# Fitting a nanobody to a bacterial antibiotic biosynthesis monooxygenase

This site on antibiotic biosynthesis monooxygenase mixes aromatic rings with aspartates and lysines across helices and loops. A binder has to cover the greasy parts without burying their charged neighbours unpartnered. None of these nanobodies has been made or assayed, so every structure and binding effect here is computed.

Target: MIARRWHGIVPKDKADAYLKLMLDVAIPDYRSVAGNRGAWCLRRAEGDVVHFEMLTFWDNLDVIEGFAGTPVDAAKYYDFDDDFLIEKEAHVLHFEVNGTL

Starting nanobody: QVQLVESGGGLVQPGGSLRLSCAASGFTVSDNVMTWVRQAPGKGPEWIATITKTGSPIYADSTKGRFTISRDNAKNTLYLQMTSLKPEDTALYYCARDRPRAADSGGRGYRGPGTQVTVSS

Folding the sequences together gives this model.
Amino acid sequence: MIARRWHGIVPKDKADAYLKLMLDVAIPDYRSVAGNRGAWCLRRAEGDVVHFEMLTFWDNLDVIEGFAGTPVDAAKYYDFDDDFLIEKEAHVLHFEVNGTL
Amino acid sequence: QVQLVESGGGLVQPGGSLRLSCAASGFTVSDNVMTWVRQAPGKGPEWIATITKTGSPIYADSTKGRFTISRDNAKNTLYLQMTSLKPEDTALYYCARDRPRAADSGGRGYRGPGTQVTVSS
């Protein structure tokens, strides 16, 4: 099982709207992919900004490549992200998942 | 060929109402995330509202309670119903099909040329 982690930063005053977009748009898109095992939106306040992490779990890298294309670590963005994100990171991280609940 | 054409803008007094339309061709509106964005003179683009593939609306705080995003799947058309309009709502309004794209993509994805809304006494 592979974890895919995306990170972004939004201004504090836009964070609640961004959370709603992540829950209602991004998570359903992740969850619609065959071989997705889960999708979570994590956030952390830091001064005037809020950090967002999209933590998603997948069967393997081949499933992720079907979703994200090549290179598999390319980050993907909605047009609305330009109105929220301070910076658009070009790449995401992938992790081999080890352990049990 | 993907095309979006906005209409329904104009001059309106404060407190007035307008309904914007976005006619889509070359794709099905209900299969896509659709968004309204506005740009006032001298400002960057401002996200207004998004409608999900399932038809759930999401609104910016600045327009929440005053604007309503909707669609008519039979007409393949997106709408923005605007009420209680204020001078600060004066902007070019455009609709967009919002699809994930790489970070180094220039500009927005497919959008129309926009329709002008002017709120003035």
């Amino acid at each position: 099982m592979i974890a895919r982690r995306w990170h972004g930063i939004v201004p504090k005053d836009k964070a609640d709207a961004y959370l709603k977009l992540m829950l209602d748009v991004a998570i359903p898109d992740y969850r619609s992919v065959a071989g997705n095992r889960g999708a979570w939106c994590l956030r952390r306040a830091e001064g005037d900004v809020v950090h967002f992490e999209m933590l998603t779990f997948w069967d393997n890298l081949d499933v992720i490549e079907g979703f994200a294309g090549t290179p598999v670590d390319a980050a993907k963005y909605y047009d609305f992200d330009d109105d929220f994100l301070i910076e658009k990171e070009a790449h995401v991280l992938h992790f081999e998942v080890n352990g049990t609940l | 060929q993907v095309q979006l054409v906005e209409s329904g803008g104009g001059l309106v007094q404060p407190g007035g109402s307008l309904r914007l339309s976005c006619a889509a061709s070359g794709f099905t509106v209900s299969d896509n995330v659709m968004t309204w964005v506005r740009q006032a003179p001298g400002k960057g683009p401002e996200w207004i509202a998004t409608i999900t593939k399932t038809g759930s609306p999401i609104y910016a705080d600045s327009t929440k309670g005053r604007f309503t995003i909707s669609r008519d799947n039979a007409k393949n058309t997106l709408y923005l119903q605007m009420t209680s309009l204020k001078p600060e709502d004066t902007a070019l309004y455009y609709c967009a099909r919002d699809r994930p794209r790489a970070a180094d993509s220039g500009g927005r994805g497919y959008r129309g040329p926009g329709t002008q809304v002017t709120v003035s006494s």

Numbering is sequential along each chain, with no antibody scheme. Target residues are labelled as such, and all others are the nanobody's. Each mutant is built on the parent sequence, meaning the best design so far.

## CDR1, CDR2 and the CDR3 loop

For V33L, I58D, R101Y and A103E together, predicted binding is weakened. In the parent, V33 rests on target V25, I58 on target K20 and L21, and A103 on target Y77, while R101 pairs with target D79. The mutant cannot be placed reliably, but losing that salt bridge and charging two hydrophobic positions are plausible costs.

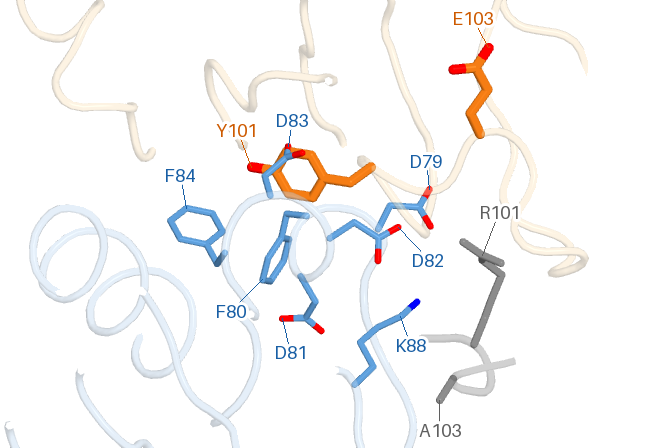
R101Y and A103E overlaid on the parent's pose near target D79, D82 and K88, with old side chains gray, new ones orange and target residues blue. In every panel, a dashed line is a polar contact in that particular model; the description keeps to bonds found in a majority of the models.

Should D98Y, P100V and R108M be adopted, the target is expected to be held more weakly. D98 hydrogen-bonds to the backbone of target D79 and F80, P100 lies against target K76 and Y78, and R108 has no steady partner. Tyrosine may be too bulky at 98, though there is no dependable pose to check.

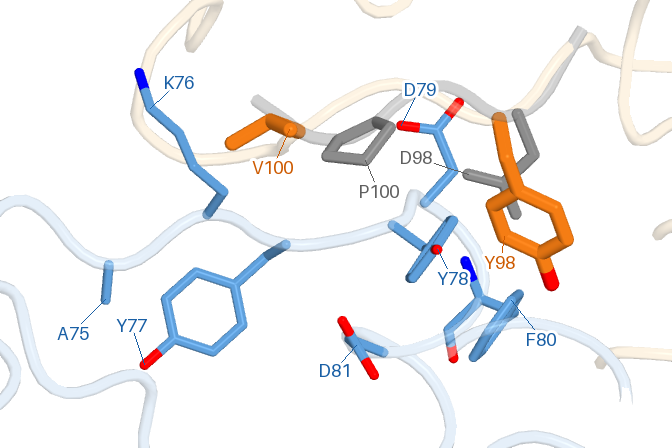
D98Y and P100V overlaid on the parent's pose beside target K76, Y78, D79 and F80.

Here is the prediction for I58T, R97Y, R99Y and G109T: binding is sharply down. Threonine offers target K20 and L21 less hydrocarbon than isoleucine does. The other positions only graze target Y77 to D79, so their contacts explain little, and the mutant's placement is uncertain.

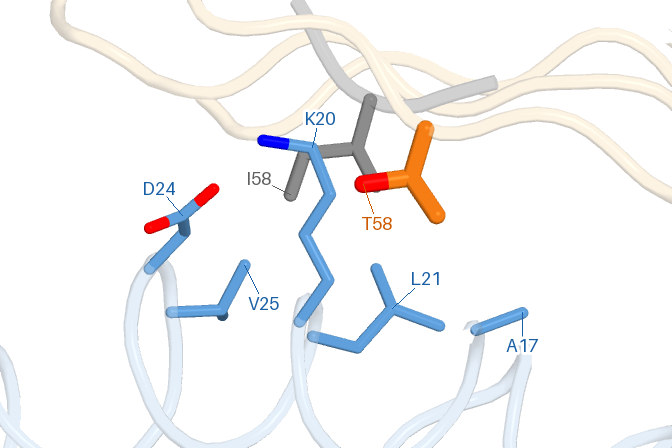
I58T beside target A17, K20 and L21.

## CDR3 against the target's aromatic rings

Next to the parent sequence, the P57E, D98I, P100R and R108Y mutant is predicted to bind far better. D98 puts a negative charge beside target D79, whereas I98 gives up the hydrogen bonds and nestles against target Y78 and F80. R100 keeps proline's contacts and also reaches target F67, and Y108 now lies against target D79 and F80. E57 has no steady partner.

Elsewhere, R99 gains a backbone hydrogen bond with target D79 and W47 reaches target A17, although K53 loses its salt bridge to target D29 and K64 nears the like-charged target K20. Less repulsion at 98 and better coverage of the rings probably drive the gain, but no edit is isolated. All four carry forward.

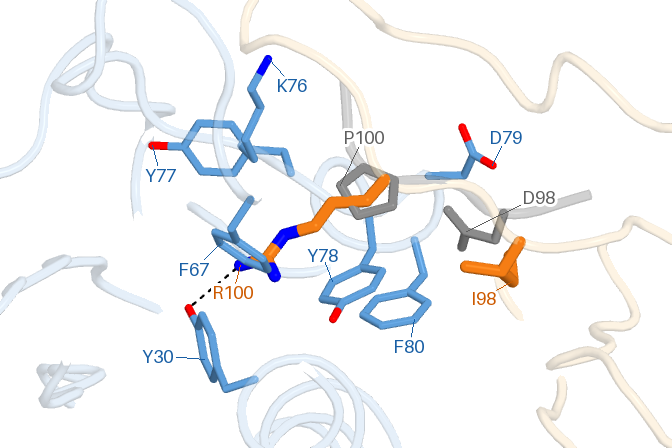
P100R and D98I among target F67, K76, Y78 and F80.

For R100Y with Y108R, computed binding is greatly weakened, with no trustworthy pose. The edits replace the arginine lying along target F67, K76 and Y78 and the ring covering target D79 and F80. Swapping them preserves composition, which suggests that where each side chain sits matters.

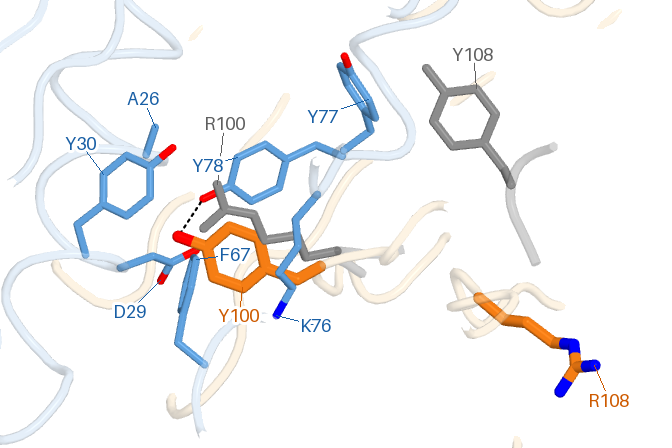
R100Y and Y108R, with target F67, K76 and Y78 drawn.

## CDR3 along the target's loop backbone

Should R99G and R101K be adopted, the target is expected to be held more tightly. Both positions keep their backbone hydrogen bonds, 99 to target D79 and 101 to target Y77. Unlike the parent's R101, K101 also leans on target Y77 and D79 and forms salt bridges with target D79 and D82, despite the nearby positive charge of target K88. A103 gains contact with target A90. Lysine seems to fit these acids well, and glycine may help the loop settle. Both edits join the parent sequence.

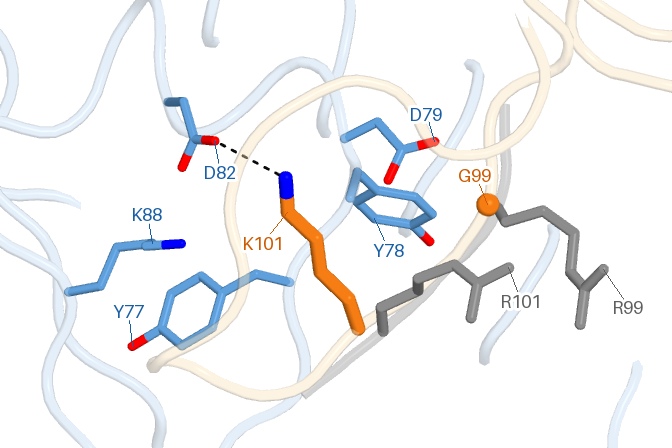
R101K and R99G beside target Y77, D79 and D82.

The computed call for Y59R and R100Q is that binding is far down. Y59 only brushes target A17, while R100 lies against target F67 and Y78. Shorter, neutral glutamine may cover those rings poorly, but no reliable pose confirms it.

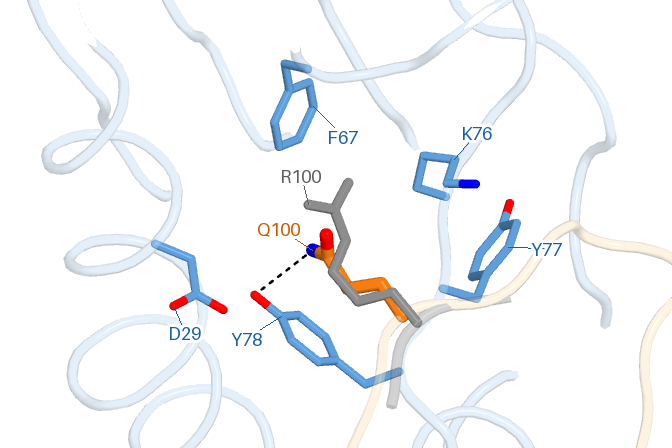
R100Q near target D29, F67 and Y78.

Next to the parent sequence, the K101R, D104Y and Y108R mutant binds far worse in the model and cannot be positioned with confidence. D104 has no steady contact to lose. Likelier costs are disturbing K101's salt bridges and removing Y108, which covers target D79 and F80 and here hydrogen-bonds to target D83.

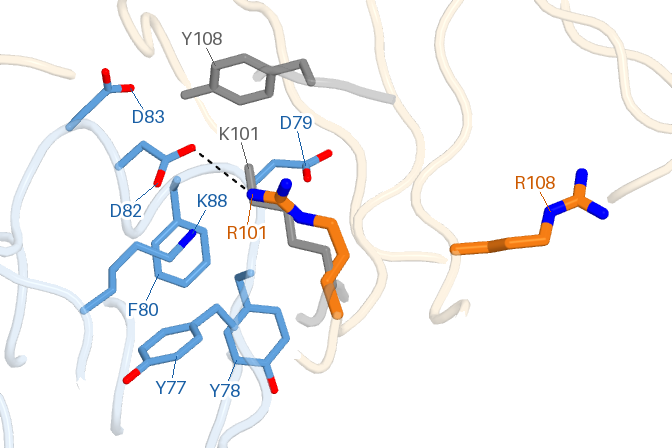
K101R and Y108R near target D79, F80, D82 and D83.

For I98V, A102D and G106S, predicted binding is improved. V98 still touches target Y78 and F80, and S106, like the glycine, only skims the surface. D102 turns a glancing contact into a salt bridge with target K76, the most visible candidate for the gain, while A103 picks up target K88. This mutant becomes the parent sequence.

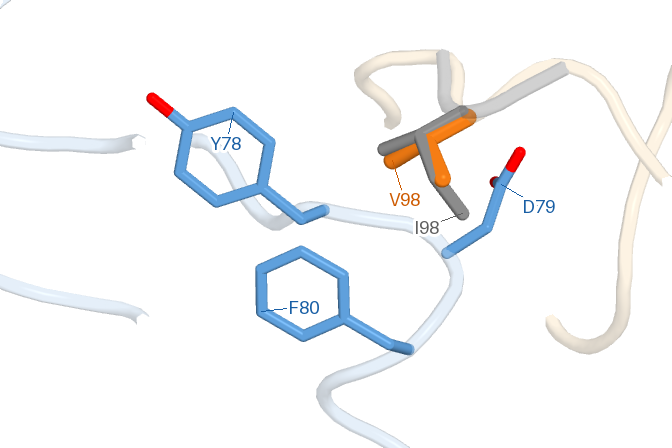
I98V against target Y78, D79 and F80.

## CDR3 beside the target's charged rim

Should A103D and S106R be adopted, the predicted hold on the target is much weaker. A103 fits among target Y77, K88 and A90, where a carboxylate may be costly to bury. S106 scarcely meets target D82 and K88, and without a credible pose the arginine's effect is unclear.

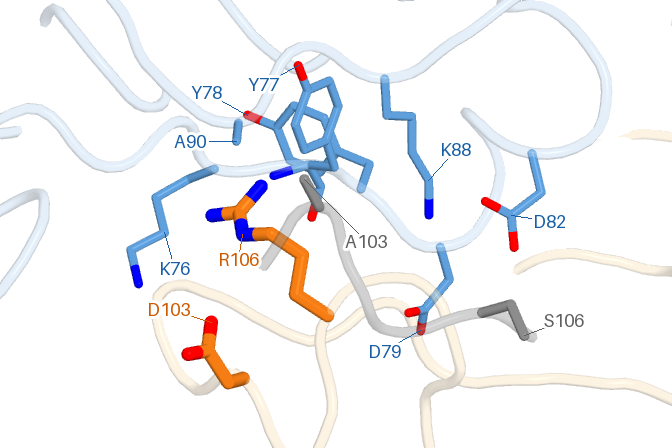
A103D and S106R overlaid on the parent's pose near target Y77, D82, K88 and A90.

Here is the prediction for K101D, S106Y and G107H: binding is steeply down. D101 keeps the backbone bond to target Y77 but loses lysine's packing and its salt bridges to target D79 and D82, acids that probably repel it. H107 loses glycine's backbone hydrogen bond to target D82, and Y106's new contact with that residue apparently cannot compensate.

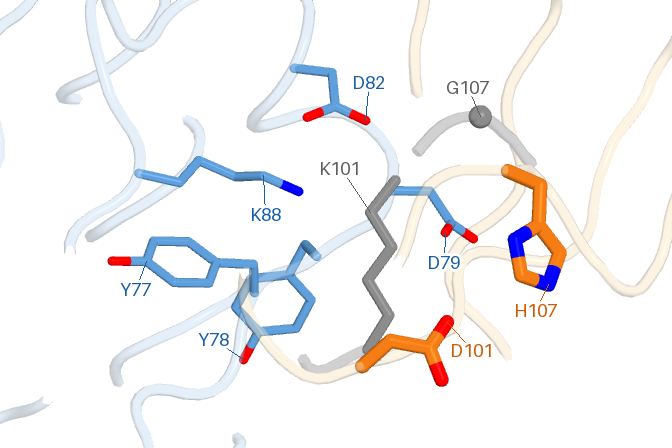
K101D and G107H beside target Y77, D79 and D82.

## The base of CDR3 and its neighbours

Next to the parent sequence, the V29I, I58A, V98P and S105G mutant is predicted to bind far worse. Its placement is unresolved, but alanine likely leaves a gap where I58 meets target A17, K20 and L21, and proline may distort the loop beside target Y78 and F80. Glycine could loosen the backbone bond from 105 to target K88. V29 makes no lasting contact.

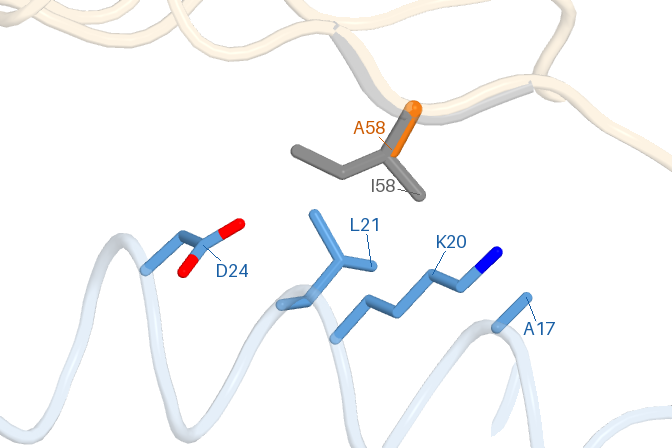
I58A overlaid on the parent's pose beside target A17, K20 and L21.

For V98W, G99R and K101R, modelled binding is greatly weakened, and no convincing pose emerges. Tryptophan may overfill valine's place against target Y78 and F80, while arginine may disturb the pairing of 101 with target D79 and D82. G99 meets target D79 through its backbone, as R99 does in an earlier parent.

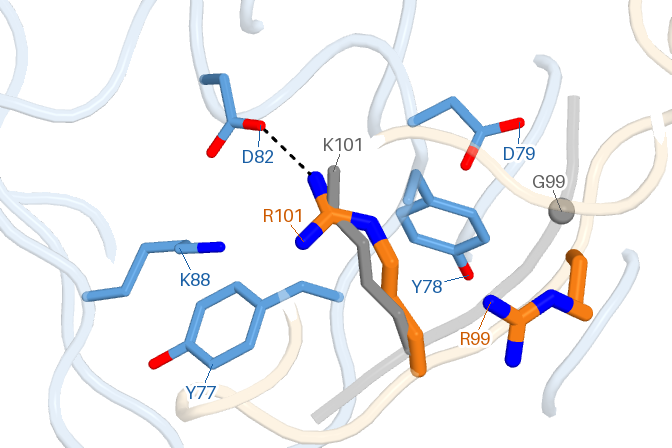
K101R and G99R near target Y77, D79 and D82.

Should V98A and Y108S be adopted, the target is expected to be held far more weakly. A98 hardly reaches target Y78, and neither new side chain covers target F80. S108 hydrogen-bonds to target D79 instead. Contacts shift elsewhere too, with W47 moving from target A17 onto target F80 and R100 replacing K53 as the partner of target D29. Polar gains seem a poor trade for the lost packing.

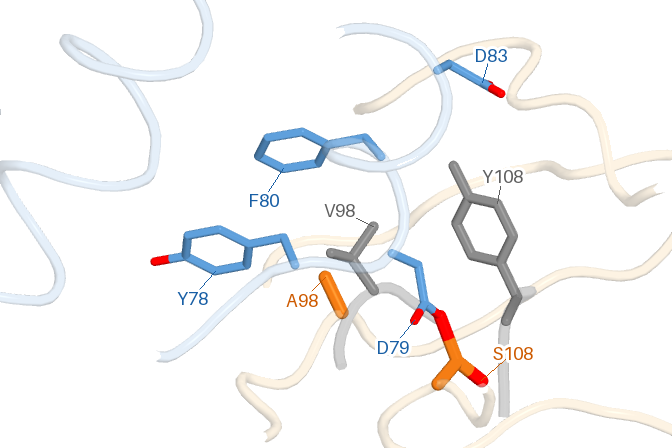
Y108S and V98A beside target Y78, D79 and F80.

## The middle of CDR3

The computed call for V98I, G99R, D102R and S105E is that binding is roughly flat. I98 and E105 preserve their predecessors' contacts. R102 loses the salt bridge to target K76, while R99 adds one to target D79, and R100 again takes target D29 from K53. These exchanges may cancel, and the parent sequence stays.

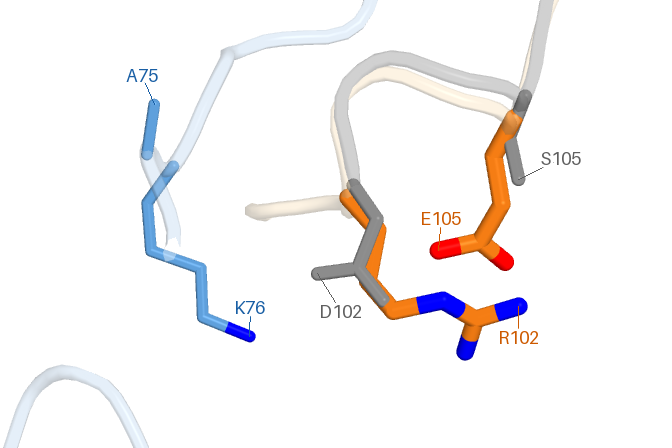
D102R and S105E, with target A75 and K76 drawn.

Next to the parent sequence, the K101R and A103P mutant is predicted to bind far worse. R101 keeps the backbone bond to target Y77 and the salt bridge to target D79, but loses lysine's packing against target Y77 and its pairing with target D82. P103 trades packing against target K88 for target A75. Either the lost lysine contacts or a stiffer loop could be responsible.

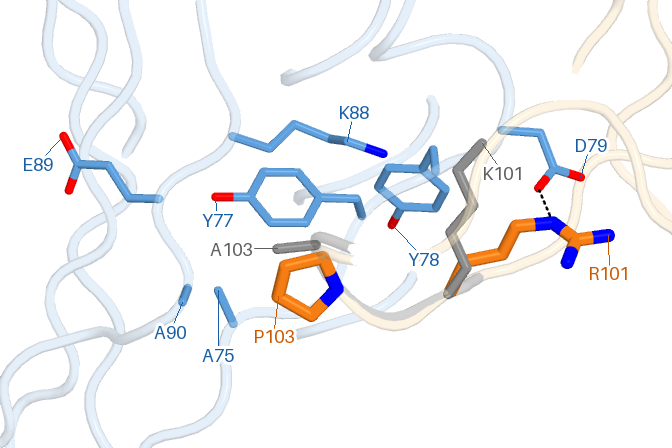
K101R and A103P among target A75, Y77, D79, K88 and A90.

## The whole interface

The best design carries P57E, D98V, R99G, P100R, R101K, A102D, G106S and R108Y. It is predicted to bind far better than the start, with a confidently modelled interface.

Final nanobody: QVQLVESGGGLVQPGGSLRLSCAASGFTVSDNVMTWVRQAPGKGPEWIATITKTGSEIYADSTKGRFTISRDNAKNTLYLQMTSLKPEDTALYYCARVGRKDADSSGYGYRGPGTQVTVSS

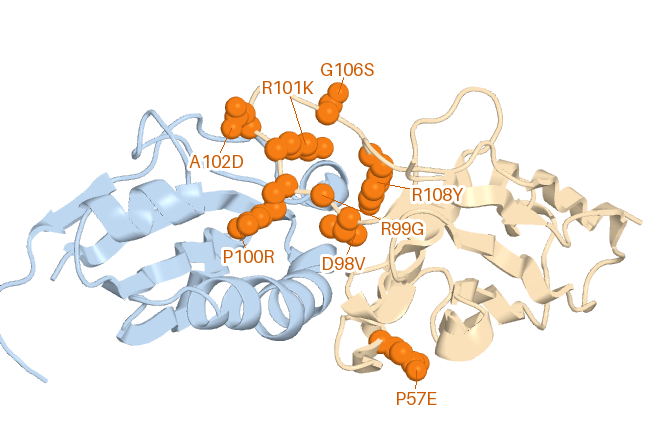
The final complex, with the target pale blue, the nanobody pale orange and side chains that differ from the start as orange spheres.

The predictions favor covering target F67, Y78 and F80 with valine or isoleucine at 98, arginine at 100 and tyrosine at 108. They favor lysine at 101 for target D79 and D82, and a small alanine at 103. Aspartate at 102 suits target K76 but appears replaceable. Backbone hydrogen bonds from 99, 101, 105 and 107 secure the loop, while V33, W47, T50 and I58 pack against the helices.

Because the edits come in groups, the warnings are inferences. The predictions favor avoiding an acid, an aromatic ring, proline or alanine at 98, acids at 101 or 103, arginine in place of K101, smaller side chains at 58, and the loss of R100 or Y108.